# Designing a minibinder for a Caudoviricetes DNA endonuclease

The target is a DNA endonuclease from an unclassified member of the Caudoviricetes.

Target sequence: MSEVLWKAVEGYEGLYEVSSDGRVRSLNYGGVKGKVRELSPWSNKGYPRVRLWKDKKPAKKLVHRLVAQAFIKNPKNLPEVNHIDENPSNCHLSNLEWCSRKYNNSYGTGNERRSKKLMNGKLSKPVVAMDPHSGKVIYSFESLREAGRSGFDPPNISSCCRGKLRTHGGFIWKYLNT

Starting minibinder, 71 residues: MSLEEMIKKALKELYEDDELENSEKNAQEFLLELLSYGLGYSEKEAEKIAKEMPEVFKKLIKEVREERKKQ

Modelled complex:
């Protein structure tokens, strides 16, 4: 049983939080300090949304993007968030990944089968991304799966860790258990 | 401008049709939020108004939706 985590919504620190399972809450509902209330999302074409208020201005936010922004590193500044199970209402952290527009447009074709086949049993391994010039660790991921959700390619990461490739995504990659 | 006119103007400016449909279902909550965050009412005043006026708010939502259908 995994615990539900809560993190501040970027740009709304102290005002709103988003959970790892796709819930959004106000920390000061109605302007009342400490009055916590979970928001009621609505859907547009199946995509859950909430309205957040700051400085008397509302802003519509896509819940799945709030989850990804809070919980999934985006070092490549990828523009889109893909639902791995193709269900836009499933905003759980484990179901989301940063991706390119091209990847998102072609998702659900042959890529799923190939990736699953190649990475069986390896996706749980923790990895680090290191600057090839300085050797400093720039990113740490608890799993190859997490690095994949951040827009890197787990098969290429594995190849780097095994010495088959020198770099991927501009980084040297190592398994943490060495 | 009356409170009803201010609310209707905000609905026209800020809410898409799918959002208006959800606002009818959660009228008291959405009205409270609009009054407190958008129009500067205290939470206590906004809560009182939102409890007393949910049918007026739903009426205004329906009016905005109907006006948009004519465009």
């Amino acid at each position: 049983m995994s615990e539900v985590l809560w993190k501040a919504v970027e740009g709304y620190e102290g005002l709103y939080e988003v959970s790892s399972d796709g819930r959004v809450r106000s920390l000061n509902y109605g302007g009342v300090k400490g009055k916590v209330r979970e928001l009621s999302p609505w859907s547009n074409k199946g995509y859950p949304r909430v309205r957040l208020w700051k400085d008397k201005k509302p802003a519509k936010k896509l819940v799945h993007r709030l989850v990804a922004q809070a919980f999934i590193k985006n070092p490549k500044n990828l523009p889109e968030v893909n639902h791995i199970d193709e269900n836009p209402s499933n905003c759980h952290l484990s179901n989301l990944e940063w991706c390119s527009r091209k990847y998102n447009n072609s998702y659900g074709t042959g890529n799923e089968r190939r990736s699953k086949k190649l990475m069986n049993g390896k996706l749980s391994k923790p990895v680090v991304a290191m600057d090839p010039h300085s050797g400093k660790v720039i990113y740490s991921f608890e799993s190859l799966r997490e690095a994949g959700r951040s827009g890197f390619d787990p098969p290429n990461i594995s190849s780097c860790c095994r010495g088959k490739l020198r770099t991927h995504g501009g980084f040297i990659w190592k398994y943490l258990n060495t | 401008m009356s409170l009803e006119e201010m609310i209707k103007k905000a609905l026209k400016e800020l809410y898409e049709d799918d959002e208006l449909e959800n606002s009818e279902k959660n009228a008291q909550e959405f009205l409270l939020e609009l009054l407190s965050y958008g129009l500067g009412y205290s939470e206590k005043e906004a809560e009182k108004i939102a409890k007393e006026m949910p049918e007026v708010f739903k009426k205004l939502i329906k009016e905005v939706r109907e006006e948009r259908k004519k465009q």

The target site spans strands bearing W42, R49, R51, W53, P58 and K60, and loops bearing Y29, G30, K35, R37 and S40. All structures and outcomes described here are predictions from a model, untested by experiment.

## L14F+E19R

Binder L14, in helix 1, touches target P58, while loop residue E19 rests on target W42 and forms a salt bridge with R51. What do an aromatic ring and a charge reversal do?

Result: The ranking is essentially unchanged, and the starting design stays. F14 still touches P58, and R19 has no steady partner. Binder E33 now pairs with target R51, which may offset the lost bridge.

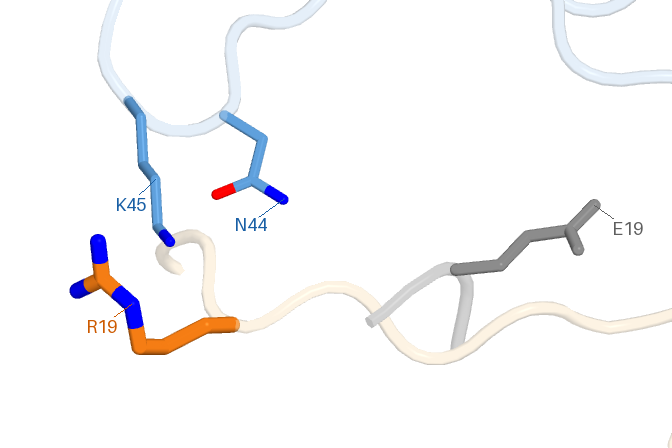
E19R near target N44 and K45 (blue), with the old side chain gray, the new one orange and the old binder overlaid on the new pose. Throughout, dashed lines are the polar contacts of just the one model drawn; the text goes by what most predictions agree on, which may be fewer bonds.

## E33D+Y37H

In binder helix 2, E33 touches and hydrogen-bonds to target Y29. Y37 lies against target G30 and W53 and hydrogen-bonds to the backbone of N28 and G30. How do smaller polar side chains fare?

Result: The design ranks lower, and its pose is uncertain. Shorter reach is a possible cause, but this pair cannot separate the replacements.

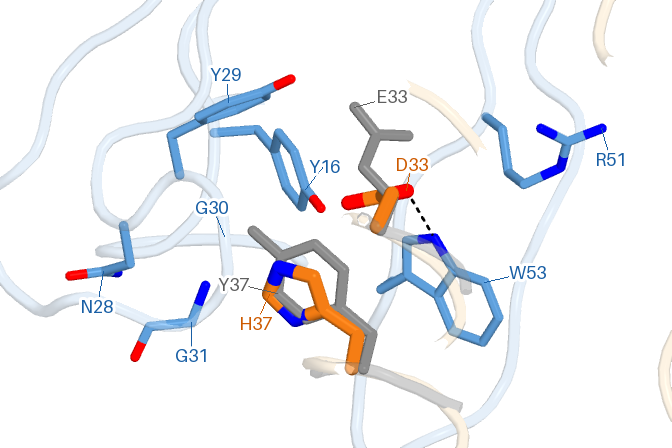
E33D+Y37H with target N28, Y29, G30 and W53.

## Y37F

Binder Y37 offers its hydroxyl to the target backbone at N28 and G30. What happens with the ring alone?

Result: Computed binding goes down. F37 sits against target Y29, G30, G31 and W53, but the backbone hydrogen bonds disappear, as does the bond from binder E33 to Y29. A polar group seems useful here.

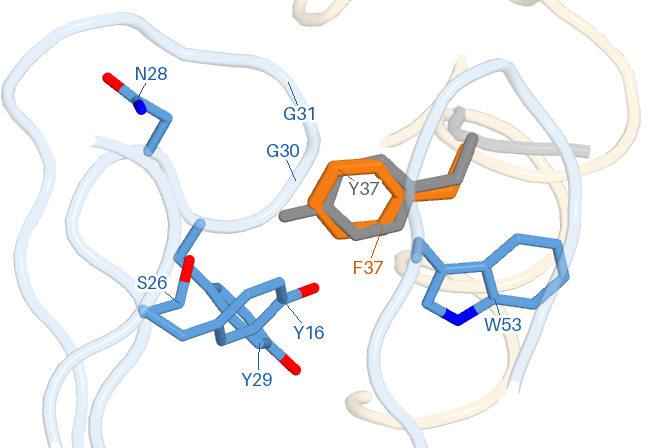
Y37F with target N28, Y29, G30 and W53.

## E29F

Binder E29, in helix 2, forms a salt bridge with target R37 and a hydrogen bond with S40. How does phenylalanine compare?

Result: The calculation disfavors it. F29 leans on S40, but that packing probably cannot repay the loss of the acid's polar bonds.

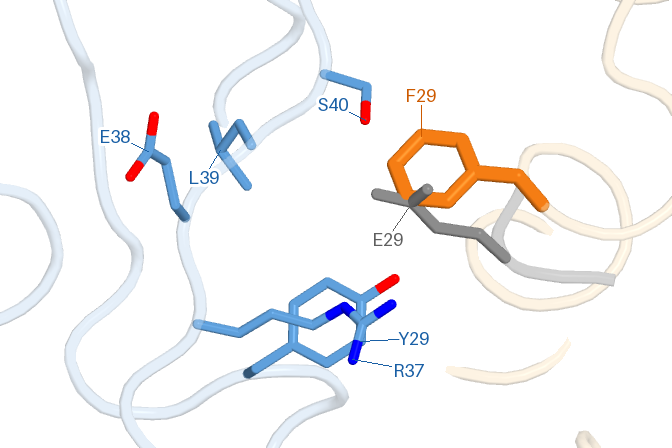
E29F with target R37 and S40.

## E33R

Binder E33 hydrogen-bonds to target Y29. What follows from a longer, positively charged side chain?

Result: The design ranks far lower, with no reliable pose. Repulsion from nearby target R51 is a plausible reason.

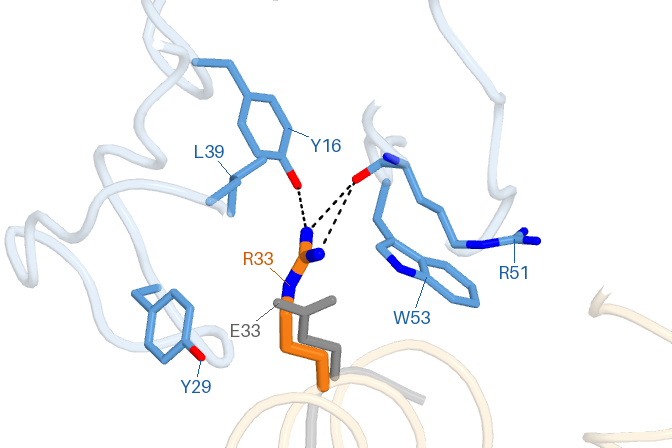
E33R with target Y29, R51 and W53.

## L14F+Y37W

Binder L14 meets target P58, and Y37 meets target N28, G30 and W53. What is the effect of enlarging both?

Result: The pair is predicted to weaken binding greatly, and the binder cannot be placed with confidence. Since L14F was tolerated alongside E19R, crowding by tryptophan is the likelier cause, though it is not tested alone.

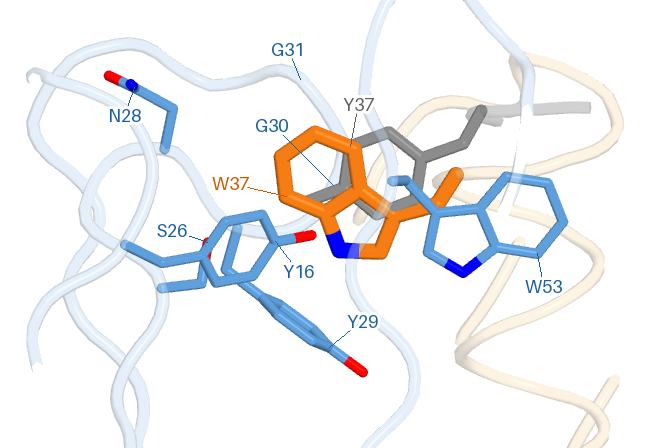
Y37W with target N28, G30 and W53.

## E33I

Besides hydrogen-bonding to target Y29, binder E33 packs against it. How does a hydrophobic side chain do there?

Result: Computed binding drops sharply, leaving the pose unresolved. Isoleucine's side chain can neither accept a hydrogen bond nor complement target R51, which may explain the drop.

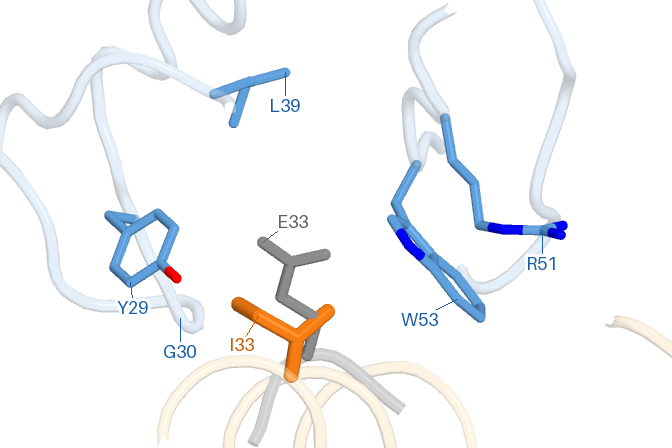
E33I with target Y29, R51 and W53.

## E33D

Aspartate keeps the charge of binder E33, the partner of target Y29, but is one carbon shorter. Does length matter?

Result: This design ranks lower. D33 makes a backbone hydrogen bond with Y29 and also bonds to target W53, while binder S36 leaves target G30. The penalty is milder than with arginine or isoleucine, suggesting that charge and reach both count.

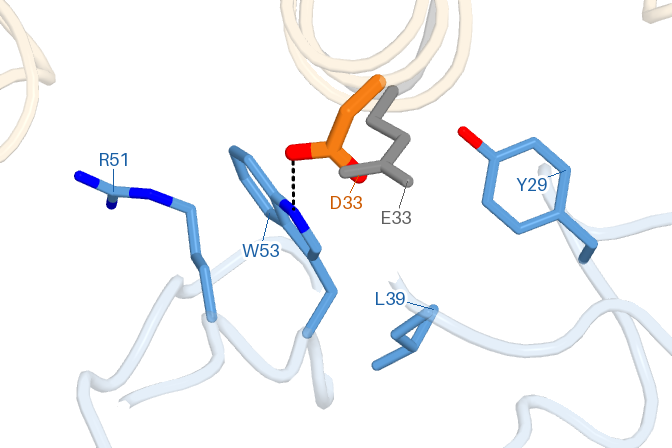
E33D with target Y29, R51 and W53.

## N22H

Binder loop residue N22 rests against target W42. What changes with a histidine ring?

Result: Computed binding holds about level, and the replacement is not kept. H22 also rests on W42, apparently filling the same role.

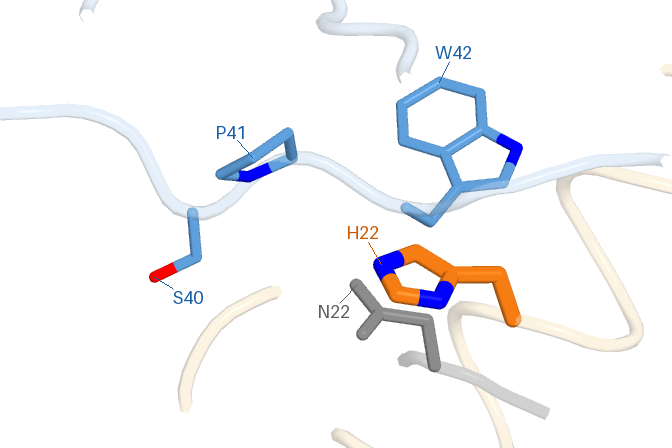
N22H with target S40, P41 and W42.

## E33R+E43D

Binder E33 contacts target Y29. In helix 3, E43 touches target G30 and V32 and pairs with K35. What if the first acid becomes a base and the second is shortened?

Result: The combination is strongly disfavored by the calculation and yields no trustworthy pose. E33R alone also carries a large penalty, so the effect of E43D is unknown.

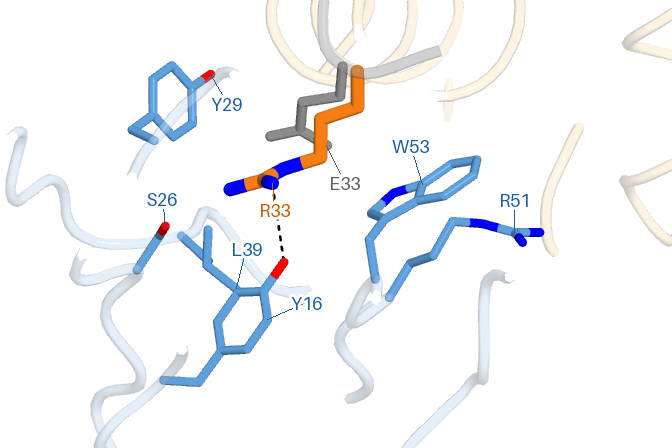
E33R with target Y16, Y29, R51 and W53.

## L34Y+Y37Q

Binder L34 and Y37, both in helix 2, touch target W53, and Y37 also bonds to the backbone of target N28 and G30. How does tyrosine at 34 with glutamine at 37 fare?

Result: It ranks about the same, so the start remains the best design so far. Both new residues touch W53, but the backbone bonds are gone. New contacts from binder E16 to target W42 and R49 may compensate.

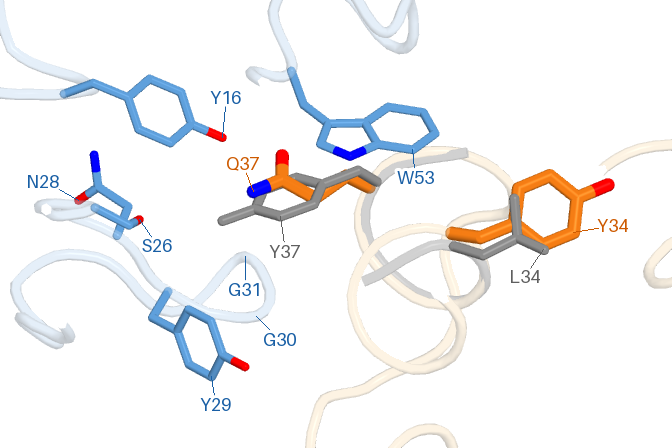
L34Y+Y37Q with target N28, G30 and W53.

## E19M

Binder loop residue E19 touches target W42 and pairs with R51. What does a flexible, nonpolar side chain do?

Result: E19M is predicted to strengthen binding, and this becomes the best design so far. M19 lies against target K60, binder Y15 gains packing with target W53 and P58, and binder D18 makes a backbone hydrogen bond with target R49. This rearrangement seems to outweigh binder E16 leaving K60 and binder N22 leaving W42.

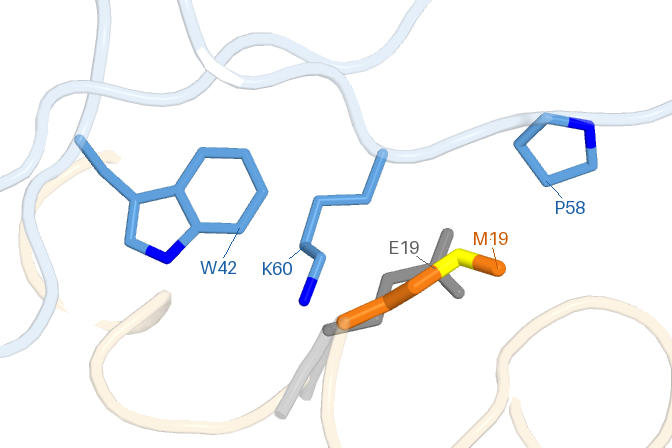
E19M with target W42, P58 and K60, the old binder overlaid on the new pose.

## D18Y+M19Y

In the E19M design, binder loop residue D18 has a salt bridge with target K60 and a backbone hydrogen bond with R49, while M19 touches K60. How do two tyrosines compare?

Result: Computed binding goes down steeply. Y18 touches K60 and Y19 meets target R51 and P58, but the polar bonds of D18 vanish and binder Y15 leaves target W53 and P58. Lost charge, added bulk or both could be responsible.

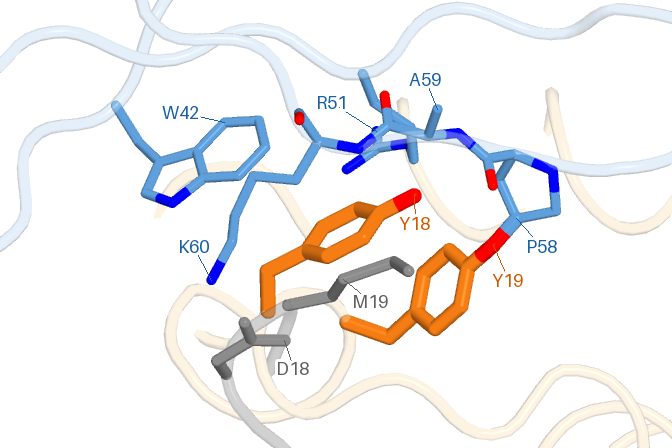
D18Y+M19Y with target R51, P58 and K60.

## E16D+S36T

With E19M in place, binder loop residue E16 has no steady target partner, and S36 in helix 2 touches target G30. What comes of two conservative replacements?

Result: The pair ranks higher and joins E19M in the best design so far. D16 has no lasting contact, and T36 only grazes target Y29 and G30. Elsewhere, binder M19 reaches target P58, binder Y37 bonds to target S26, and binder E29 trades hydrogen bonds with target S40 for a salt bridge with R37. The replaced residues' own contacts do not explain the gain, which may be indirect and cannot be assigned to either.

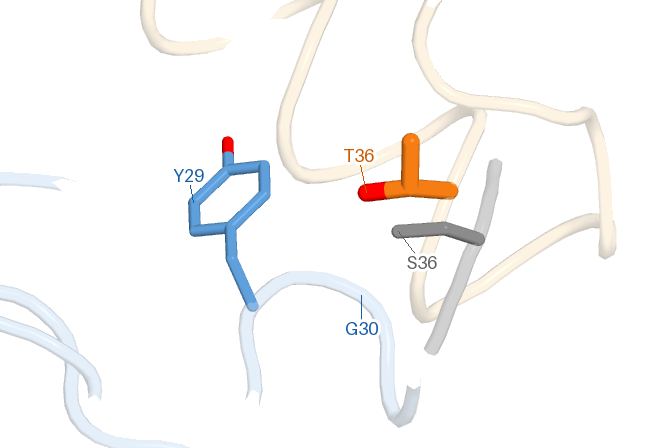
S36T with target Y29 and G30.

## E43R+E47M

In helix 3 of the best design so far, E43 forms salt bridges with target K35 and R37, and E47 pairs with R37. What happens with a base and a nonpolar residue instead?

Result: The calculation disfavors the change. R43 touches target V32 and K35, bringing like charges together, and M47 finds no stable partner. Lost charge complementarity is the likely cost, though neither replacement is isolated.

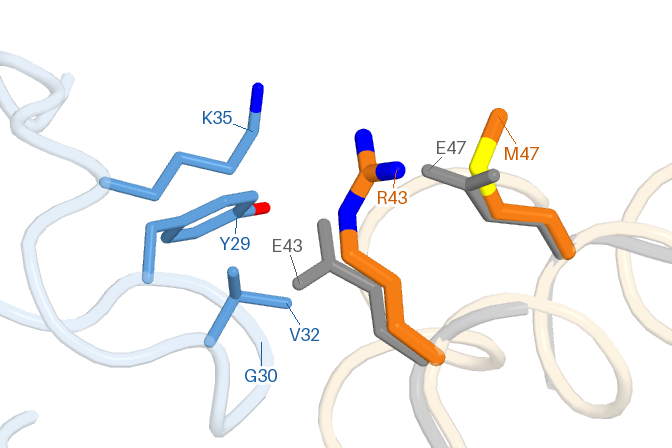
E43R+E47M with target V32 and K35, the old binder overlaid on the new pose.

## What this target wants from a binder

The best design overall is E16D+E19M+S36T, which ranks far higher than the start and has a confidently predicted interface.

Final sequence: MSLEEMIKKALKELYDDDMLENSEKNAQEFLLELLTYGLGYSEKEAEKIAKEMPEVFKKLIKEVREERKKQ

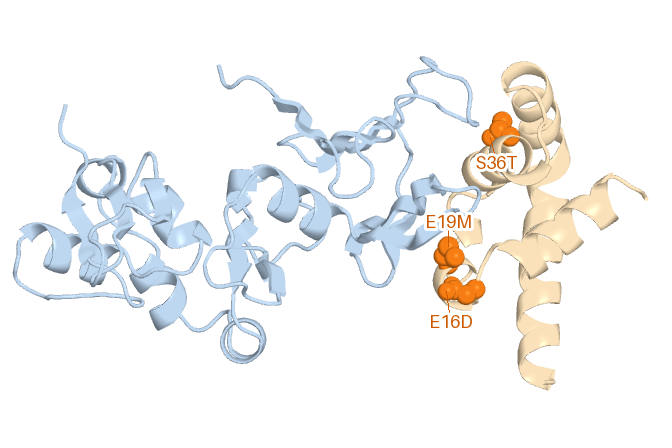
The final complex, with the target pale blue, the binder pale orange and the side chains changed by E16D+E19M+S36T as orange spheres.

The predictions favor acids facing the target's basic residues: binder D18 toward R49 and K60, E29 toward R37, E33 toward R51, E43 toward K35 and R37, and E47 toward R37. At binder position 33, glutamate outranks every alternative tried.

They also favor nonpolar packing around target W53, P58 and A59, supplied by binder L14, Y15 and M19, with methionine preferred at 19 even over a salt-bridging glutamate. Binder Y37 combines ring packing with hydrogen bonds to target Y16, S26 and the G30 backbone, although glutamine is tolerated there alongside L34Y. Binder D16 and T36 are favored as a pair.

The calculations argue against shortening, neutralizing or reversing the acid at binder position 33, and against phenylalanine at 29 or 37. On the less direct evidence of paired replacements, they also discourage tryptophan at 37, tyrosines at both 18 and 19, and removing the acids at 43 and 47.